Reading an antibody interface with a streptococcal nucleotidyltransferase domain protein

The target, a nucleotidyltransferase domain protein from Streptococcus: MVYTIDQIKEKIVPIAKQYDLSKIYLFGSYARGEADEKSDVDIALELEDDSIYFDVYGRLLTIFDGNIDILLVSDLLSPKTNIGKLVKKNFLNDREVIYEKSIS

The starting antibody Fv: VH: EVQLVQSGAEVKKPGSSVKVSCKASGGTFSNLAFSWVRQAPGQGLEWMGGIVVLYGVANYAQKFQGRVTITADESTSTAYMELSSLRSEDTAVYYCARAKLISMVLIPESWGQGTLVTVSS VL: NFMLTQPHSVSESPGKTVTISCTRSSGSIIGHYLYWYQQRPGSAPTTVIYRYSKRPSGVPDRFSGSIDSSSNSASLTISGLKTEDEADYYCQSSDYTKGVNVFGGGTKLTVL

The two are predicted to dock like this:
């Protein structure tokens, strides 16, 4: 199954609100419009408090039936390996905000 | 479906190097990634490292850092693993595997037939 | 780095069910996908479970995978055991921030 970006947003927003998440990015093939049946949804979570990461991870894993790859923005921006540096570069080039908490 | 065929068995002396090849067929080679895993006789699987072909970028397990070099040659659709300064403990079957990049790691999905490397004095 | 601990061996009769455990020593099993590989004697490993619980095409539905976050462990369950299931089984997981993959020590399954 290949999700549309709107379908991804619809699945994510309830979780993002429940856990009061700051920002969620989409990146990778879905953000580039190049996704196919074998593609995972690549998302990055911006968290002020990393203690909720594993709860959010488990909820999103279930909702996407395991067809998702979930990273922390903090880890993406501080890679420790050459492949990690490659992933960071691609994230910064491709990322699209799909959720942002309103602050007014 | 991507199929992987590895080079034949090798017998090496301590202190020398070995370069194992892994020829891929099916799919587009530049879109592939590979992991290399070894298995000493009677022992378990041990991840060595991997490569993302498109960018020529490799990661290595810390144990092998400085002794292993993983490369890919797009013109021949072949991935390579070279292990230097061989010791008797390096006697093992060496597998290449087509891998998927998940997060920041290369997960083995489908495996070549293995290459026995024997290091004997 | 972390370790994945498996029993050295398990045995069970044809038609019965066996469960092989895999316990992660540090870091959460949640957040780092876990995989199961089957290796028959003289053969390369093959994937039987990916991403905790999914089966590749061609793997019988009598193979299932699960995780238990409270014990930080995964399980491979093989029901309706057949003699062809006799093999070594390895779990594998990662620490994606360090870019490393780790295999469990392996479990020899004997079908008697």

Binder residues are marked HC for heavy chain or LC for light chain, and unmarked residues belong to the target. Numbering runs sequentially along each chain. All structures and outcomes here are computed predictions, not measurements, and real binding may differ.

The site offers two hydrophobic patches and several acidic side chains. HC CDR2 and CDR3 cover a helical patch containing I83, L86 and V87, while LC CDR1 and CDR2 cover another made of F54, Y57 and L61. HC CDR3 also reaches the strand bearing D69 and L71, and basic binder residues meet the loop aspartates D40 and D65. Each mutant is made from and compared with the baseline, the best design so far, which is initially the starting Fv.

Problem: Indicate whether HC N59W raises, lowers or preserves binding.

Solution: It lowers predicted binding sharply, so the baseline stays. The CDR2 asparagine hydrogen bonds to T81 and to the backbone of N82 and I83. Tryptophan is probably too bulky here and cannot reproduce the amide's bonds, though the mutant has no reliable modelled pose to confirm this.

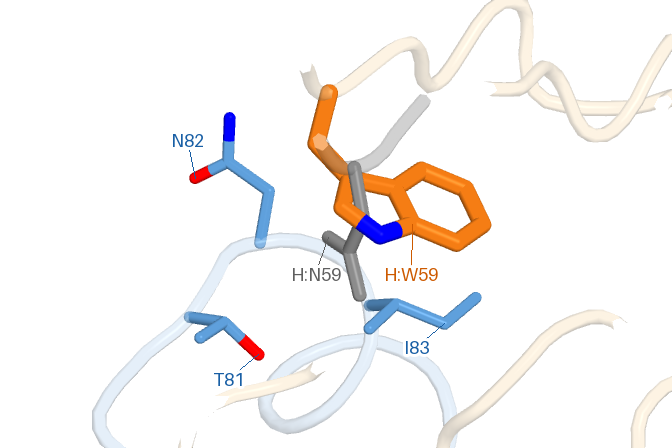
HC N59W beside T81, N82 and I83, with the old side chain in gray, the new one in orange and target residues in blue. The close-ups each come from a single predicted structure, whose polar contacts are dashed; the text counts only contacts that most of the models share.

Problem: Does the mutant with HC I102E and LC K54T bind more tightly than the baseline?

Solution: No; predicted binding is much weaker, and both are dropped. HC I102 only grazes D69, while LC K54 forms a salt bridge with D65 and bonds to its backbone. The mutant cannot be placed with confidence. Adding an acid near D69 and removing the positive partner of D65 are both plausible causes.

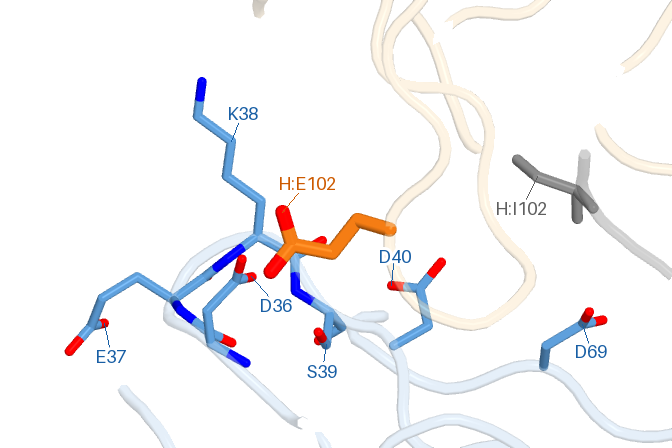
HC I102E, overlaid on the baseline pose, near K38, D40 and D69.

Problem: Should we worry that HC S103F might harm binding?

Solution: Yes, binding is predicted to worsen, so serine stays. This CDR3 serine hydrogen bonds to D69 through both backbone and side chain. Phenylalanine lies against D69, I70 and L71 without those bonds. Elsewhere, LC R51 gains a salt bridge to D69, but LC K54 loses its bridge to D65 and HC N59 its bond to N82, suggesting that the ring shifts the wider interface.

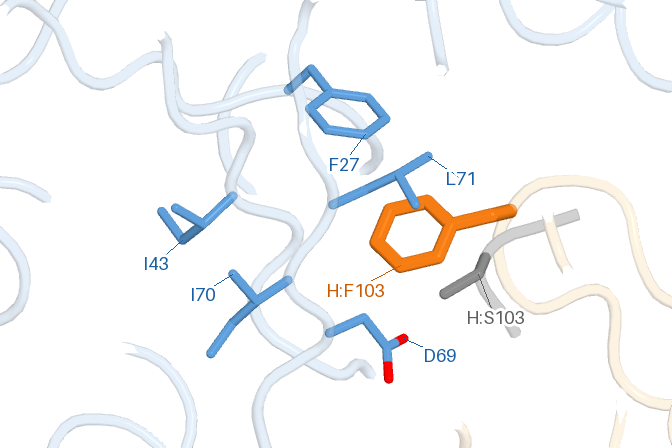
HC S103F beside D69, I70 and L71.

Problem: Do HC A58P and HC S103V improve complementarity at the interface?

Solution: No, modelled binding worsens greatly, and neither is kept. HC A58 sits at the fringe of N82 and I83, and proline could distort the backbone next to HC N59. Valine removes the hydroxyl that bonds to D69 and adds a branched side chain. With two substitutions and no dependable pose, the cause remains open.

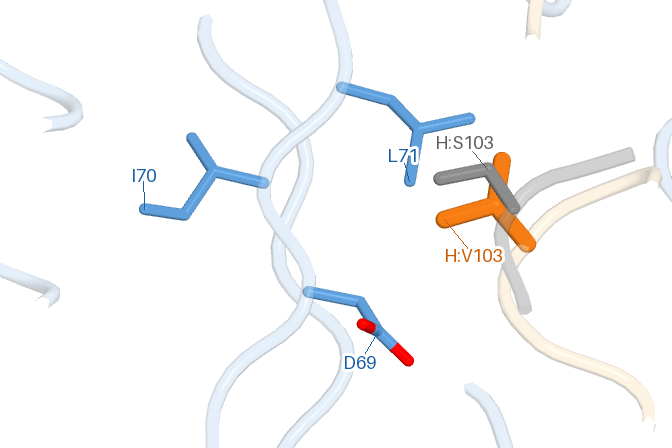
HC S103V with D69, I70 and L71.

Problem: Indicate whether HC V57Y with LC S28K raises, lowers or preserves binding.

Solution: The pair roughly preserves predicted binding, and the baseline stands. Tyrosine rests on N82 and I83 as valine does, and lysine takes over serine's contact with F54. LC I30 additionally reaches G58. Both positions appear to have room for larger side chains without profiting from them.

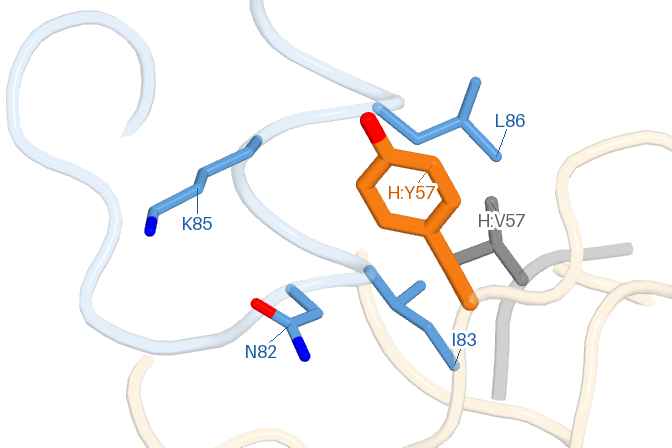
HC V57Y near N82, I83, K85 and L86.

Problem: Does the mutant with HC I102W and HC S103H bind more tightly than the baseline?

Solution: No; binding is expected to be weaker, so it is set aside. Histidine touches D69 and L71 but loses serine's hydrogen bonds. The tryptophan and LC Y33 now bond to D69, and LC K54 to N67. Against that, HC V52 leaves L86, and HC K100 and LC R51 lose their bonds to the backbone of K38 and G66, respectively. The added bulk in CDR3 may disturb more than it contributes.

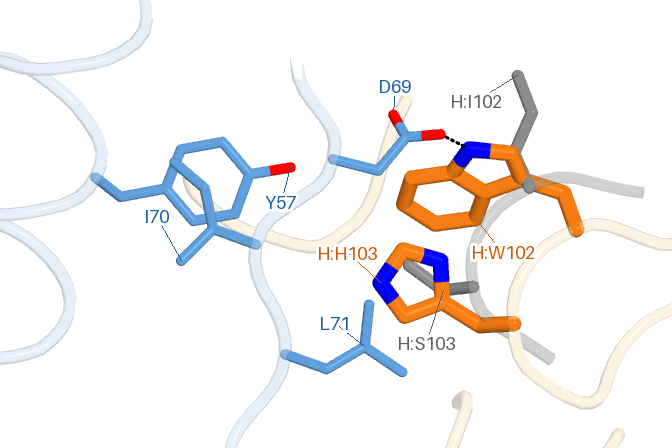
HC I102W and HC S103H with Y57, D69, I70 and L71.

Problem: Is there reason to fear that HC V52A and HC Y55V will damage binding?

Solution: Yes, predicted binding falls steeply, and the baseline stays. In CDR2, HC V52 sits against I83 and L86, and HC Y55 against L86. Shrinking both probably leaves this hydrophobic patch poorly covered, but the mutant's placement is too uncertain to show new contacts.

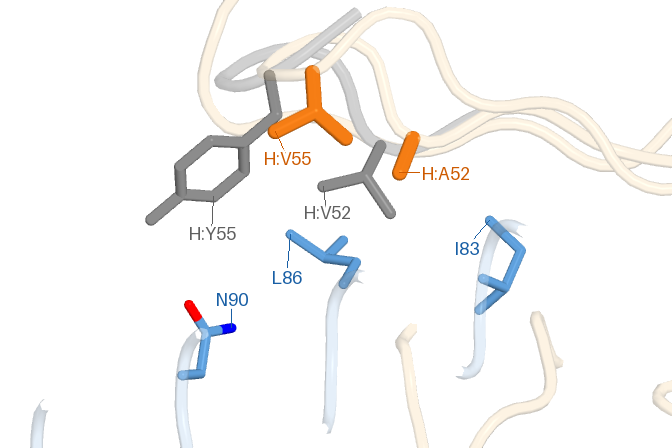
HC V52A and HC Y55V beside I83, L86 and N90.

Problem: Does LC I30L improve complementarity at the interface?

Solution: Yes, predicted binding improves, and this mutant becomes the baseline. Leucine in CDR1 contacts F54 and Y57 just as isoleucine does, while HC N59 loses its bond to the N82 backbone. These contacts do not explain the gain. Moving the branch one carbon outward may simply fit the aromatic rings better.

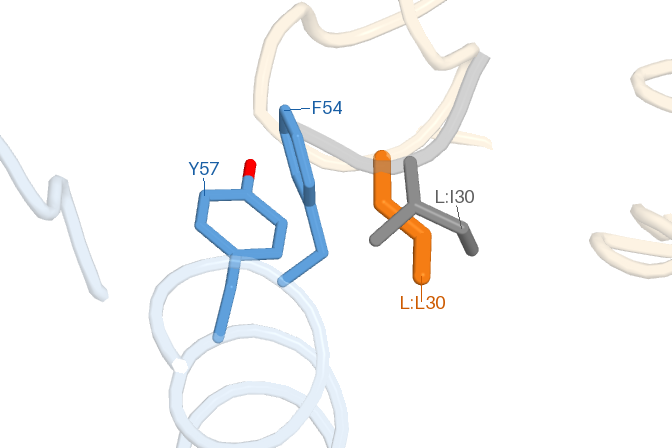
LC I30L against F54 and Y57.

Problem: Indicate whether HC Y55F with HC S103T raises, lowers or preserves binding.

Solution: The pair lowers computed binding and is discarded. Phenylalanine keeps tyrosine's contact with L86. Threonine touches D69 and L71 but, despite its hydroxyl, lacks serine's hydrogen bonds. LC R51 gains a salt bridge to D69, and LC Y96 loses packing with D75. Even one extra methyl may crowd HC position 103, although that substitution is not tested alone.

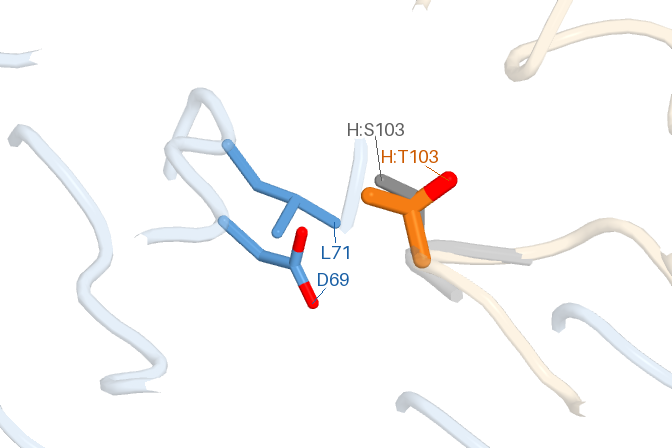
HC S103T beside D69 and L71.

Problem: Does the mutant with HC I102F and LC L30Q bind more tightly than the baseline?

Solution: No; modelled binding is weaker, and neither carries forward. Phenylalanine meets D40, I68 and D69, where isoleucine hardly reaches the target. Glutamine bonds to the F54 backbone and touches G58, but gives up leucine's packing against F54 and Y57. Either that lost hydrophobic contact or a ring among acidic groups could be responsible.

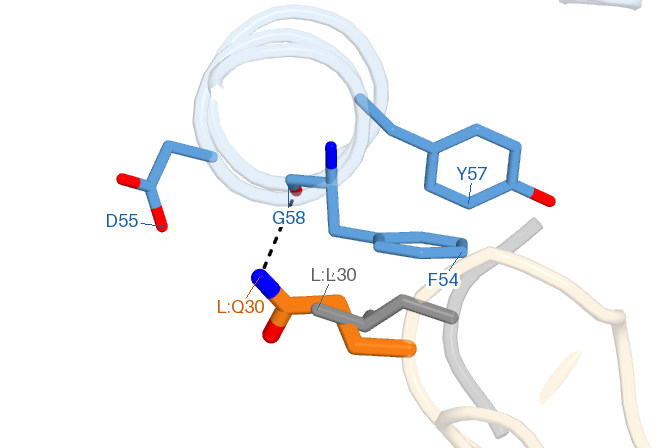
LC L30Q with F54, D55, Y57 and G58.

Problem: Should we worry that HC M104Q and LC Y33A might harm binding?

Solution: No, they seem to leave predicted binding alone, and the baseline is retained. Methionine lies against L76, G84 and V87; glutamine keeps G84 and hydrogen bonds to T81 and the backbone of K80 and T81. Alanine loses tyrosine's contact with L61 and its bonds to the G66 and I68 backbone. HC S103 also stops bonding to D69, and HC K100 to K38. The new bonds may offset the losses, so neither substitution is necessarily neutral alone.

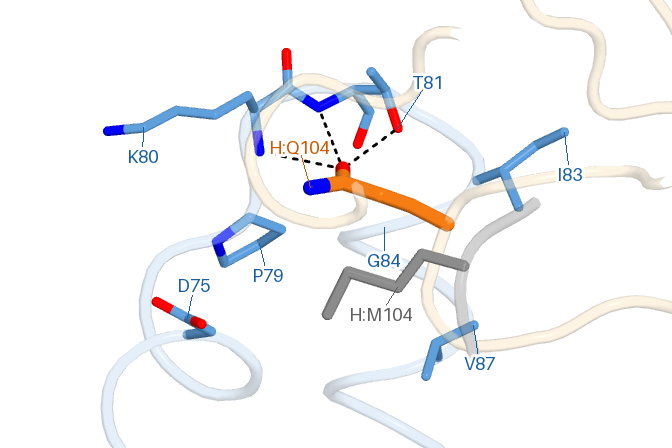
HC M104Q among K80, T81, G84 and V87.

Problem: Does LC K54M improve complementarity at the interface?

Solution: No, predicted binding is far worse, so lysine stays. Methionine still touches D65, but forms neither the salt bridge nor the hydrogen bond to its backbone. Because the side chains are similar in size, this single CDR2 substitution points to the charged amino group as the valuable part.

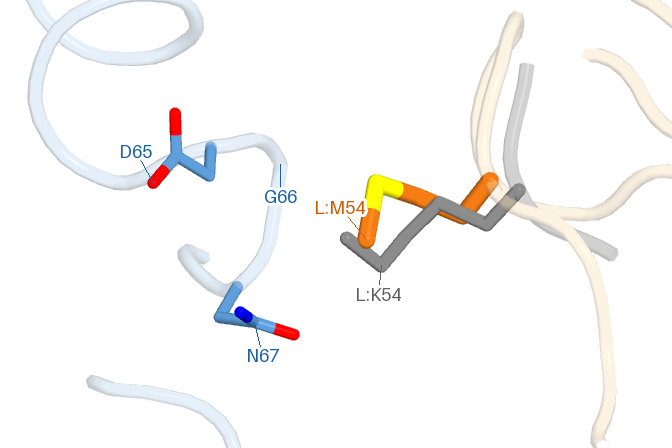
LC K54M beside D65, G66 and N67.

Problem: Indicate whether HC N59L with LC R51L raises, lowers or preserves binding.

Solution: The pair greatly lowers expected binding and is dropped. HC L59 fits against T81 and I83 without asparagine's hydrogen bonds. LC L51 loses arginine's salt bridge and scarcely reaches D40, and HC V52 parts from I83. Both substitutions take polar partners away from the target, which probably explains the loss, though their shares are unknown.

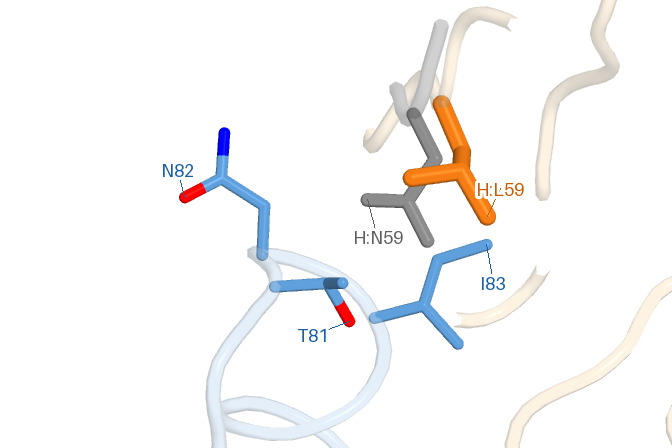
HC N59L with T81, N82 and I83.

Problem: Does the mutant with HC I102V and LC K98D bind more tightly than the baseline?

Solution: Yes, it is predicted to bind more tightly and becomes the baseline. Valine, like isoleucine, only brushes D69. In LC CDR3, a lysine that just reaches T81 gives way to an aspartate that forms a salt bridge with K80. HC N59 regains its bond to N82, while hydrogen bonds from HC S103 to D69 and from LC Y96 to D75 disappear. The charge reversal is an appealing explanation, but valine may also contribute.

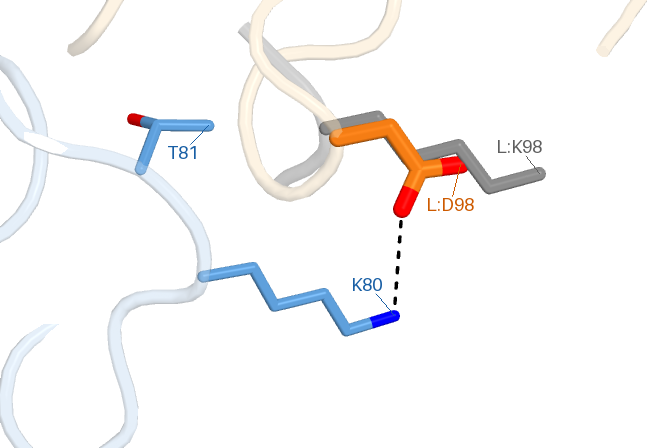
LC K98D beside K80 and T81.

Problem: Is there reason to fear that HC Y55D and LC S28N will damage binding?

Solution: No, they are predicted to enhance it, and both join the baseline. Aspartate contacts L86 as tyrosine does, and asparagine contacts F54 as serine does. The unchanged partners leave the gain unexplained, but HC position 55 apparently does not need an aromatic ring.

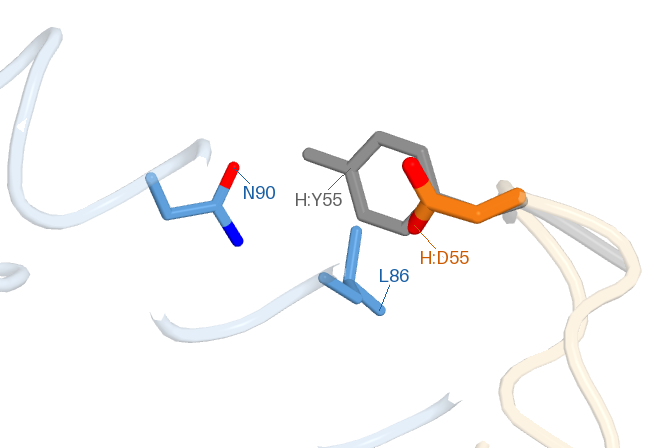
HC Y55D near L86 and N90.

Problem: Do HC D55H and LC N28R improve complementarity at the interface?

Solution: No, computed binding is essentially unchanged, so the baseline stands. Histidine keeps the contact with L86 and arginine the contact with F54. Tolerance of such different sizes and charges suggests that both positions lie partly open to solvent.

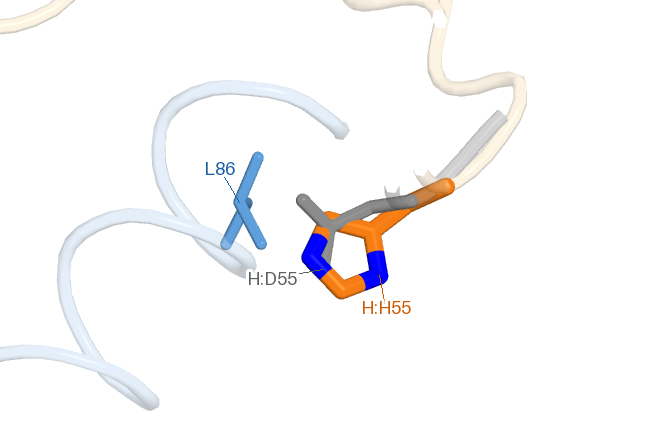
HC D55H beside L86.

The best design overall carries HC Y55D, HC I102V, LC S28N, LC I30L and LC K98D. It is predicted to bind far better than the starting Fv, and its interface is modelled with confidence.

Its sequence: VH: EVQLVQSGAEVKKPGSSVKVSCKASGGTFSNLAFSWVRQAPGQGLEWMGGIVVLDGVANYAQKFQGRVTITADESTSTAYMELSSLRSEDTAVYYCARAKLVSMVLIPESWGQGTLVTVSS VL: NFMLTQPHSVSESPGKTVTISCTRSSGNILGHYLYWYQQRPGSAPTTVIYRYSKRPSGVPDRFSGSIDSSSNSASLTISGLKTEDEADYYCQSSDYTDGVNVFGGGTKLTVL

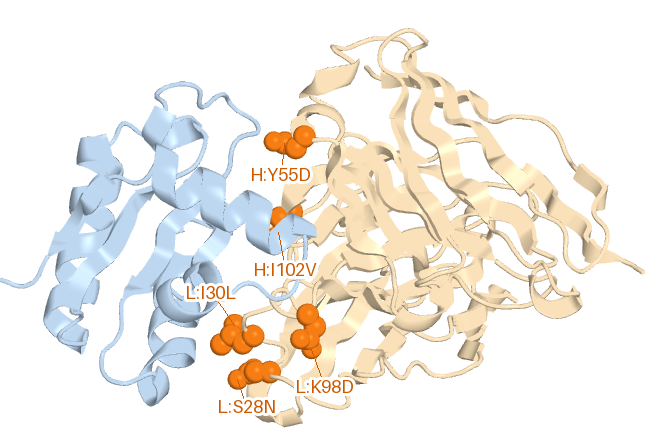
The final complex, with the target in pale blue, the binder in pale orange and side chains that differ from the start as orange spheres.

Against this target, the predictions favor keeping specific polar partners. The clearest are a lysine at LC position 54 for D65 and an asparagine at HC position 59 for T81 and the neighboring backbone. The best design also pairs HC K100 with D40, LC R51 with D40 and D69, and LC D98 with K80, although none of these is tested alone.

On the hydrophobic patches, the predictions favor leucine at LC position 30 against F54 and Y57. The best design retains HC V52 and HC L106 on I83, HC M104 on L76 and V87, and LC Y33 and LC Y52 on L61, though HC M104 and LC Y33 can be replaced together at little predicted cost. HC positions 55 and 57 and LC position 28 appear more permissive.

Near D69, the predictions favor small side chains: serine at HC position 103 and valine or isoleucine at HC position 102. Serine's size may matter more than its hydrogen bonds, which the best design lacks. The changes to avoid are added bulk in this part of CDR3, shrinking HC positions 52 and 55 together to alanine and valine, and hydrophobic replacements for the polar anchors HC N59 and LC K54.